Interviewer: The target is a DNA gyrase inhibitor from Rhodobacterales: MAMFPVHIRETSPRRLAALRHTGSFEEIGATFGQICQILEERSLLSQAGCMIGVYWDNPLLAPPGALHSHAGIDLPEAMEIAPPLEELRLSGGRHAVLQYTGPYSGLARAYRYFFSQWLPEAREIQAEGPLIEIYRNAAMETPSDQLVTEICVPLL

The starting design is a 64-residue minibinder: RRSKIMKFIVFFEFNGEKNLEKSFKNLSEVLGEDLSGLMKSLSPEEAVAYLQKKADELREEWKQ

A model of the two together, with the target as the first chain:
């Protein structure tokens, strides 16, 4: 059995309400907090889908001050996205999707398996595009050991 | 109130033991208590366990 399940999928496009995050990806939790607070204040949080992290830069190849990401959340197409939130559309496409269950602090182990073992053994090549983390269940309602996160890596 | 609970839980879940000071600050705002003395008395492992327990309790409150 694989240490973490990984499946290759053709992912669908997504529309997100998002805030930009610059700097260390470890600090993105504060930005997610801000987006959730804005949605709660606008009475939209109950209609939101998944929180989604969108990471544009490789932390191994860029200084921390140059790292760019978005903290995003799914909203229905009919819902208006107003400042300071931005609309971010993800085009989808062929991705390797790793499923991780557990506290977010344990994601490092999943990344290590994904890039050091799974990708080389599957002989897949990472494509250009952002790395996407989909937080499948709500942190507000789910114990940490039951949180489900999908790590999505674009493939050629 | 609900915003503060959400801020605490989201921040703690993303940061874990990497920024305990900020997690305790956020929790202090939820509880209306100064937790700095408690934070100083706990090892990192004890602090994470304490924050986790509080997060679980606040999740139950949030669901109401």
């Amino acid at each position: 059995m694989a240490m973490f399940p990984v499946h290759i999928r053709e992912t669908s496009p997504r529309r997100l309400a998002a805030l930009r995050h610059t700097g260390s990806f470890e600090e993105i939790g504060a930005t997610f907090g801000q987006i959730c607070q804005i949605l709660e204040e606008r009475s939209l949080l109950s209609q939101a889908g998944c929180m989604i992290g969108v990471y544009w830069d490789n932390p191994l190849l860029a200084p921390p001050g140059a790292l760019h990401s978005h903290a995003g959340i799914d909203l229905p197409e009919a819902m208006e996205i107003a400042p300071p939130l931005e609309e971010l559309r993800l085009s989808g496409g062929r991705h390797a999707v790793l499923q991780y269950t557990g506290p977010y602090s344990g994601l490092a182990r999943a990344y290590r398996y994904f890039f050091s073992q799974w990708l080389p053994e599957a002989r897949e090549i990472q494509a250009e595009g952002p790395l996407i983390e989909i937080y499948r269940n709500a942190a507000m309602e789910t114990p940490s050991d039951q949180l489900v996160t999908e790590i999505c890596v674009p493939l050629l | 109130r609900r915003s503060k609970i959400m801020k605490f839980i989201v921040f703690f879940e993303f940061n874990g033991e990497k920024n305990l000071e900020k997690s305790f600050k956020n929790l202090s705002e939820v509880l209306g208590e100064d937790l700095s003395g408690l934070m100083k008395s706990l090892s990192p492992e004890e602090a994470v366990a304490y924050l986790q327990k509080k997060a679980d309790e606040l999740r139950e409150e949030w669901k109401q």

Where do they meet?

Designer: Binder helices 1 and 4 face a site that includes the target's helical stretch from E26 to E40, its M51 and Y104, and its loop from A139 to P143. All structures and outcomes here are computed predictions, not measurements. Each design is compared with the incumbent, the best so far.

Interviewer: Suppose the binder takes N15S. Is that an upgrade?

Designer: Yes, a large predicted upgrade, and it becomes the incumbent. In helix 1, N15 only grazes target E26, E27 and G29, and serine grazes just E26. Binder V10 shifts from target G33 to G29. A smaller side chain may let the helix settle closer.

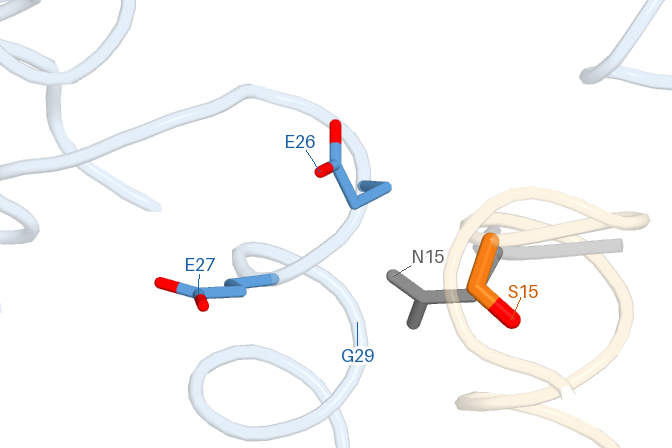
N15S near target E26, E27 and G29, with the old side chain gray, the new one orange and target residues blue. Dashes in these pictures mark polar contacts in a single prediction; only those that persist from model to model count as bonds in the text.

Interviewer: E13Y with K63G would impair recognition. True?

Designer: True, predicted recognition suffers. In helix 1, tyrosine trades E13's hydrogen bond to target S144 for one to the target's T142 backbone. In helix 4, glycine gives up K63's contact with target E141. Binder R59 also loses its hydrogen bonds to that loop. Either edit could be responsible.

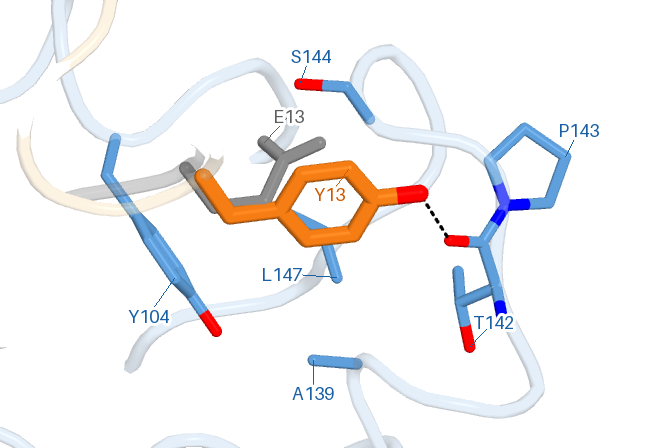
E13Y among target Y104, T142, S144 and L147.

Interviewer: Tell me whether S3A with E13P affects binding.

Designer: It seems to: predicted binding weakens sharply, with no reliable pose. S3 only brushes target Q37, whereas E13 meets target Y104, S144 and L147. Proline probably disrupts helix 1, though the edits aren't separated.

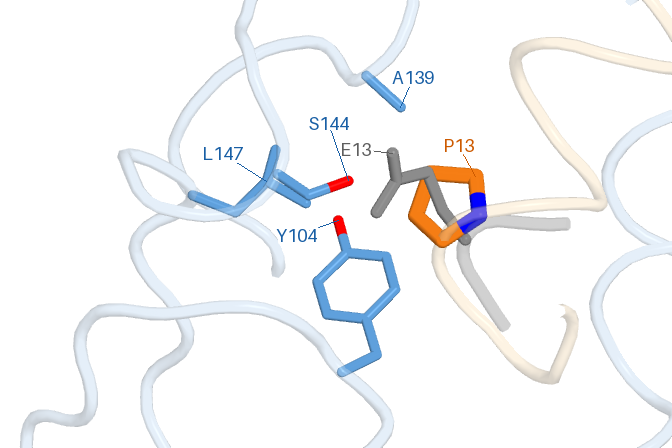
E13P with target Y104, S144 and L147.

Interviewer: Is the F11D, G16D design a weaker or stronger partner?

Designer: Weaker, the model suggests. D11 keeps F11's contact with target A30 and adds a backbone hydrogen bond, while D16, in a loop, rests against target S105. Still, both bring negative charge toward target E26 and E27, which may outweigh those gains.

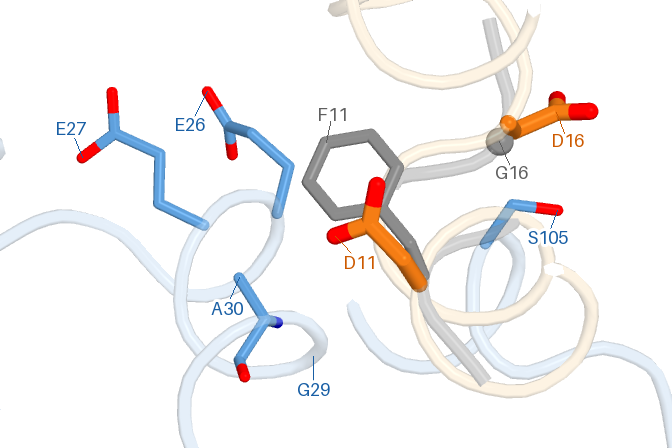
F11D and G16D near target E26, E27, A30 and S105.

Interviewer: Suppose K7R is present. Is this a poorer binder?

Designer: No, it is predicted to be about as good, so the incumbent stays. In helix 1, K7 has no lasting target contact. Arginine hydrogen-bonds to target Q37, but perhaps gains little over bonding to water.

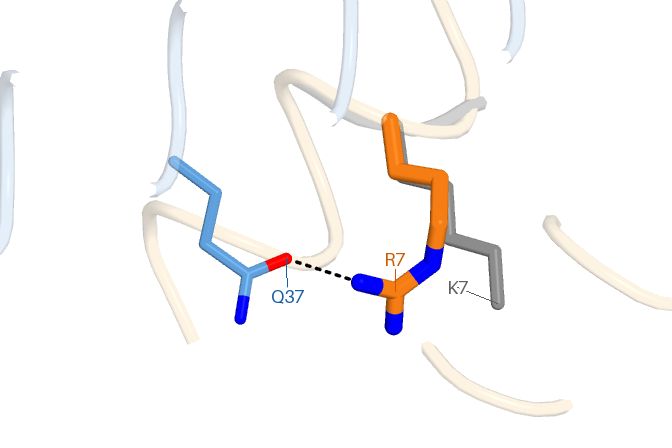
K7R beside target Q37.

Interviewer: Does the K4E, V10L design bind more tightly than the incumbent?

Designer: Yes, in the prediction, and both edits carry forward. Position 4 makes no steady contact either way. V10 lies against target G29 and F32, while the longer leucine reaches F32 and M51. Better filling of that hydrophobic patch is plausible, though K4E may contribute.

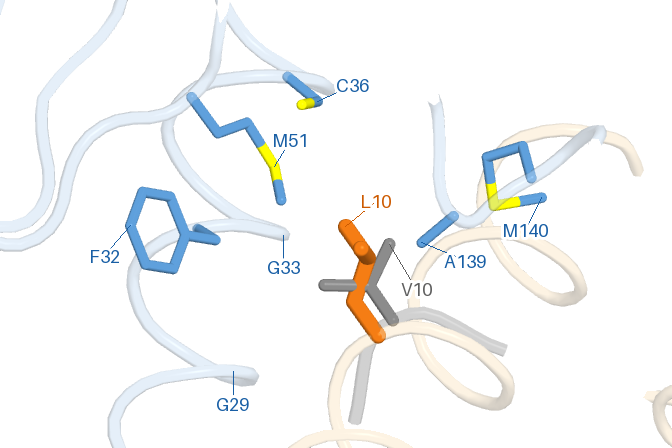
V10L with target G29, F32 and M51.

Interviewer: Would I9W be an upgrade?

Designer: No, a predicted downgrade. I9, in helix 1, sits against target M140, and tryptophan spreads onto A138 and A139 too. But binder M6 loses target M140, and binder R2 loses its salt bridge to target E40. The bulky ring may displace its neighbours.

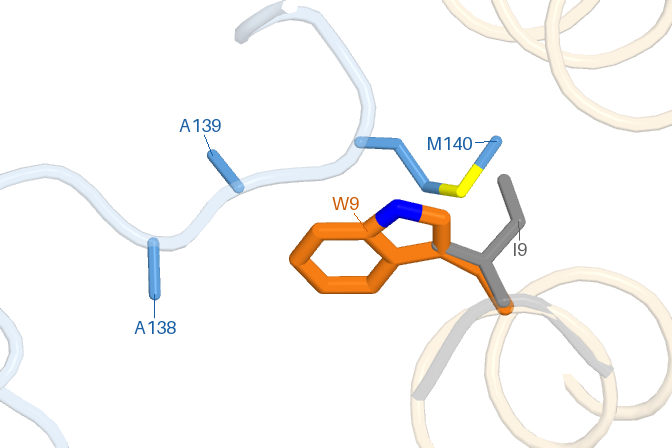
I9W against target A138, A139 and M140.

Interviewer: I5D with I9N would impair recognition. True?

Designer: True, severely in the model, which finds no dependable pose. Binder I5 skims target M140 and I9 presses against it. Making both polar probably strips away that methionine's hydrophobic cover.

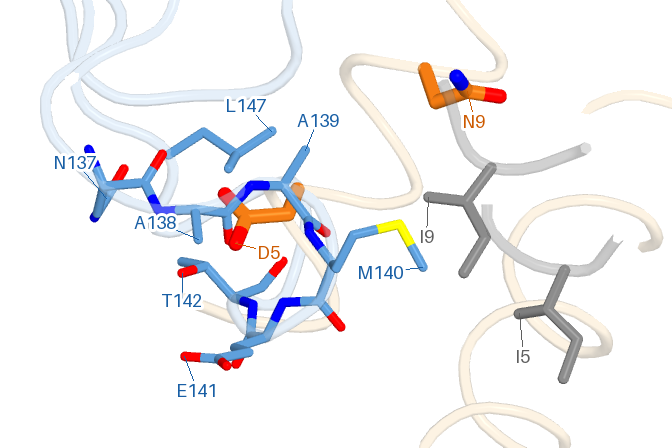
I9N and I5D, laid onto the earlier design's pose, near target A139 and M140.

Interviewer: Does F14Y affect binding?

Designer: It seems to: predicted binding falls steeply. F14, in helix 1, nestles among target I28, G29, F32, M51, Y104 and Y135. Tyrosine keeps these except M51. Its hydroxyl probably suits this snug, largely nonpolar pocket poorly.

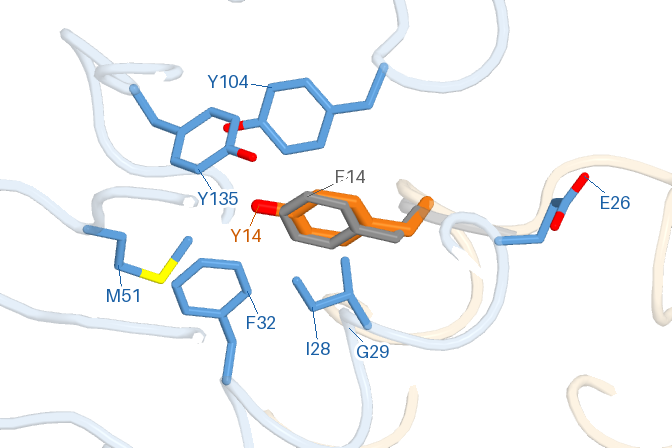
F14Y among target I28, F32, M51, Y104 and Y135.

Interviewer: Is the F11Y design a weaker or stronger partner?

Designer: Apparently neither, by prediction, so it isn't kept. Both rings lie against target E27 and A30. Tyrosine gains a hydrogen bond to E27 while binder N19 loses its own, perhaps an even trade.

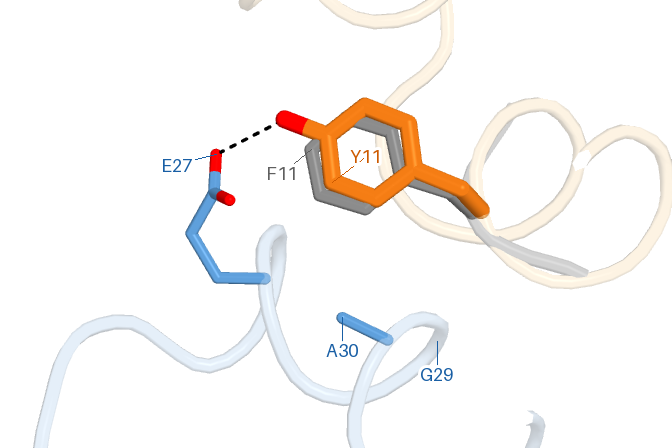
F11Y beside target E27 and A30.

Interviewer: With R59H, is this a poorer binder?

Designer: Yes, it is predicted to be far poorer. From helix 4, R59 hydrogen-bonds to the target backbone at A139 and T142. Histidine keeps the A139 bond and contact with target M140, but loses T142. It likely lacks the reach to bridge the loop.

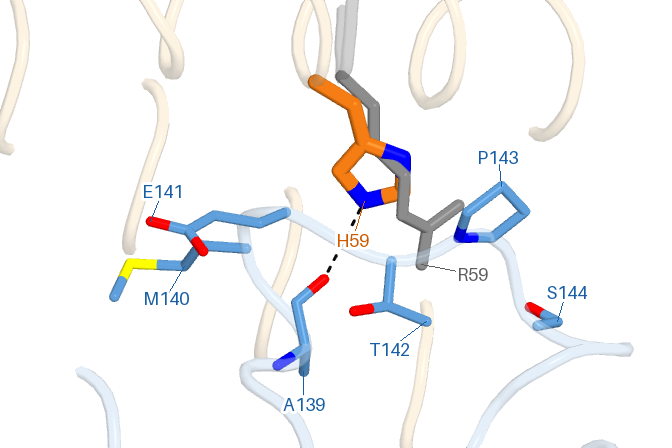
R59H facing target A139, M140 and T142.

Interviewer: Does the Q52S design bind more tightly?

Designer: No, predicted binding is essentially unchanged, and the incumbent stands. Serine drops the hydrogen bond that Q52 makes from helix 4 to target S144, so that bond looks dispensable.

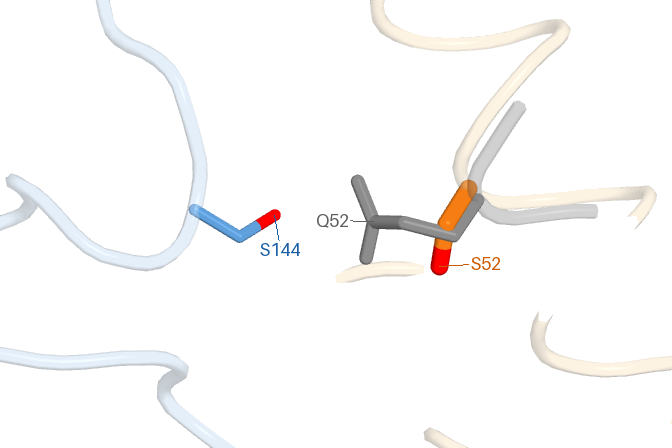
Q52S near target S144.

Interviewer: Would swapping in L10E be an upgrade?

Designer: No, a large predicted downgrade. Glutamate still meets target M51 but loses leucine's contact with F32. Burying a charge in that hydrophobic patch is probably costly.

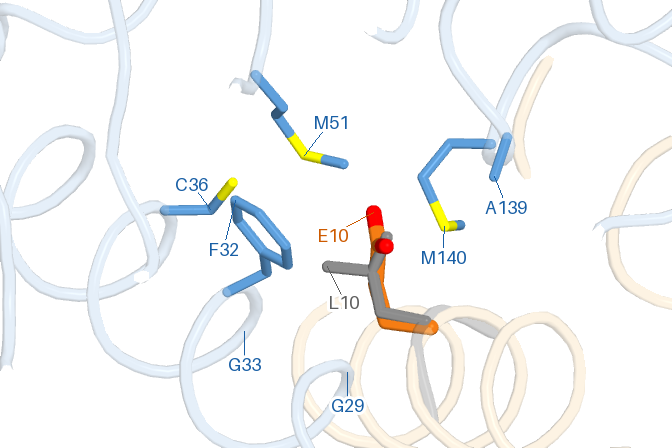
L10E with target F32 and M51.

Interviewer: S15N would impair recognition. True?

Designer: True, predicted recognition is impaired. Binder S15 now shares a backbone-to-backbone hydrogen bond with target E26. Asparagine also bonds to E26's backbone, but binder F11 and N19 lose target E27. This fits the idea that a small residue allows closer seating.

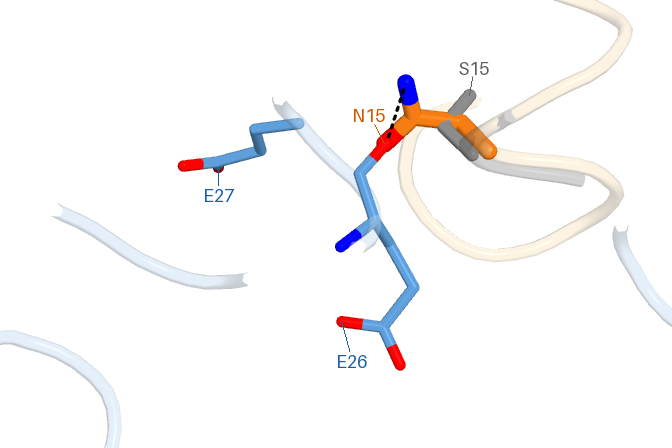
S15N beside target E26 and E27.

Interviewer: Tell me whether I5L affects binding.

Designer: It seems to: predicted binding improves, making this the incumbent. Either side chain only brushes target M140, so that contact doesn't explain it. Binder S3 gains target Q37 and binder M6 gains target L45, perhaps because leucine steadies helix 1.

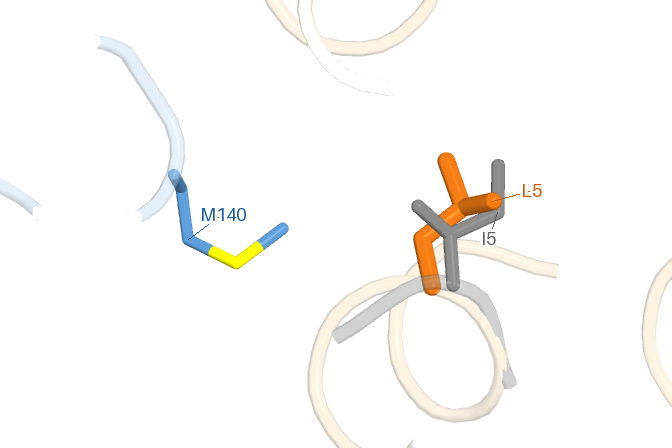
I5L near target M140.

Interviewer: On this incumbent, does F14Y make a weaker or stronger partner?

Designer: Weaker, as modelled, though less drastically than before. Tyrosine keeps all of F14's contacts this time, including target M51, while binder M6 loses target L45. The hydroxyl itself looks like the shared problem.

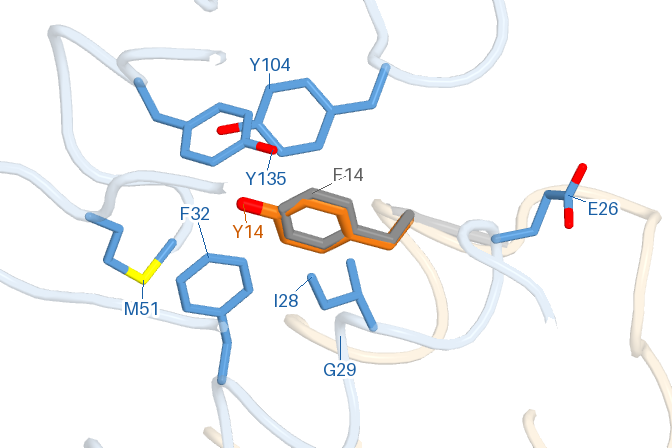
F14Y with target F32, M51, Y104 and Y135.

Interviewer: Suppose R2D and R59F are present. A poorer binder?

Designer: Yes, much poorer in the prediction. D2 loses R2's salt bridge to target E40. F59 touches target M140 and E141, but its ring cannot make arginine's hydrogen bonds to the loop backbone. Both losses may count.

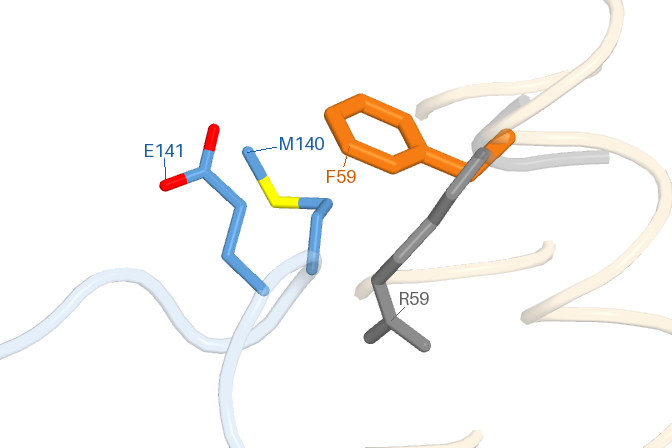
R59F near target M140 and E141, with the old binder laid onto the new pose.

Interviewer: Does E13Q with W62D bind more tightly than the incumbent?

Designer: No, predicted binding is far weaker. Q13 stays against target Y104 but loses E13's hydrogen bonds to target S105 and S144. In helix 4, W62 covers target M140, which aspartate hardly reaches. The blame can't be divided.

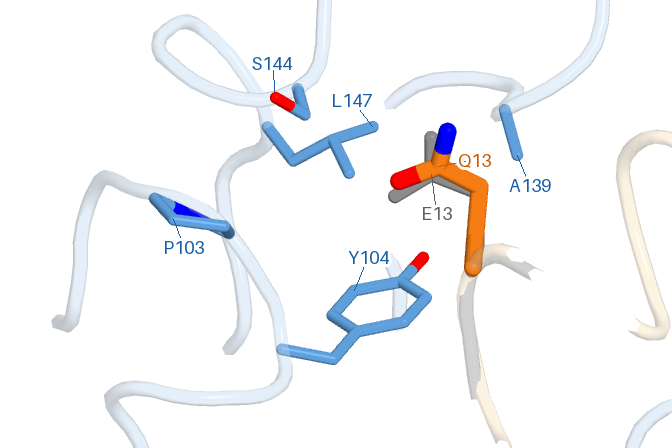
E13Q with target Y104, S144 and L147.

Interviewer: Would L5D with L10Q be an upgrade?

Designer: No, a large predicted downgrade, without a trustworthy pose. Binder L5 skirts target M140, and L10 lies against target G29, F32 and M51. Polar replacements probably undermine this hydrophobic face of helix 1.

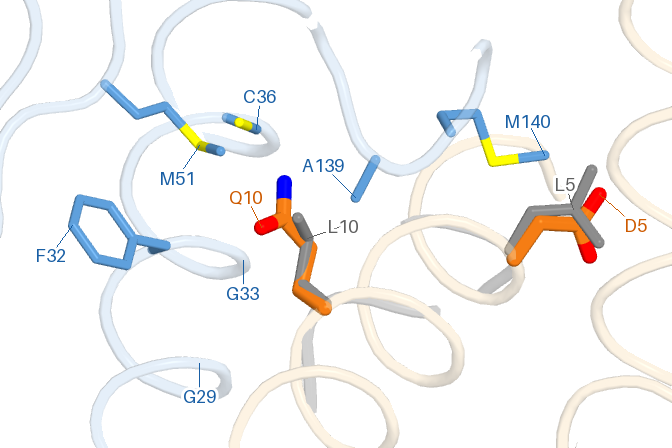
L10Q and L5D, with target F32, M51 and M140.

Interviewer: Which design is best overall?

Designer: The one carrying K4E, I5L, V10L and N15S. It has a confidently modelled interface and is predicted to bind far better than the start: RRSELMKFILFFEFSGEKNLEKSFKNLSEVLGEDLSGLMKSLSPEEAVAYLQKKADELREEWKQ

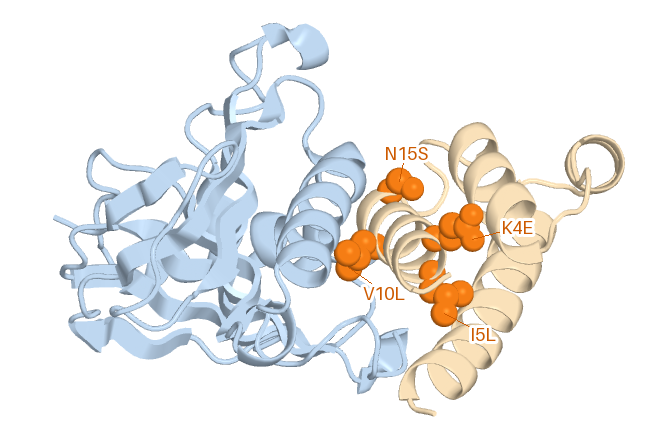
The final complex, with the target pale blue, the binder pale orange and side chains that differ from the start as orange spheres.

Interviewer: What does this target want from a binder?

Designer: The predictions favor a hydrophobic face on helix 1: phenylalanine at 14 in the pocket by target F32, M51 and Y104, leucine at 10 alongside, isoleucine at 9 against target M140, and leucine at 5 nearby. They favor small serine at 15 by target E26, and arginine at 59 to hold the target's loop backbone. Binder R2, E13 and W62 look worth keeping, though they change only in paired edits. Binder positions 7 and 52 tolerate the swaps tried, and 11 accepts tyrosine.

The predictions disfavor a hydroxyl at 14, charge at 10 and a bulky ring at 9. Paired edits also caution against polar residues at 5 and 9, proline within helix 1, and extra acids near target E26 and E27.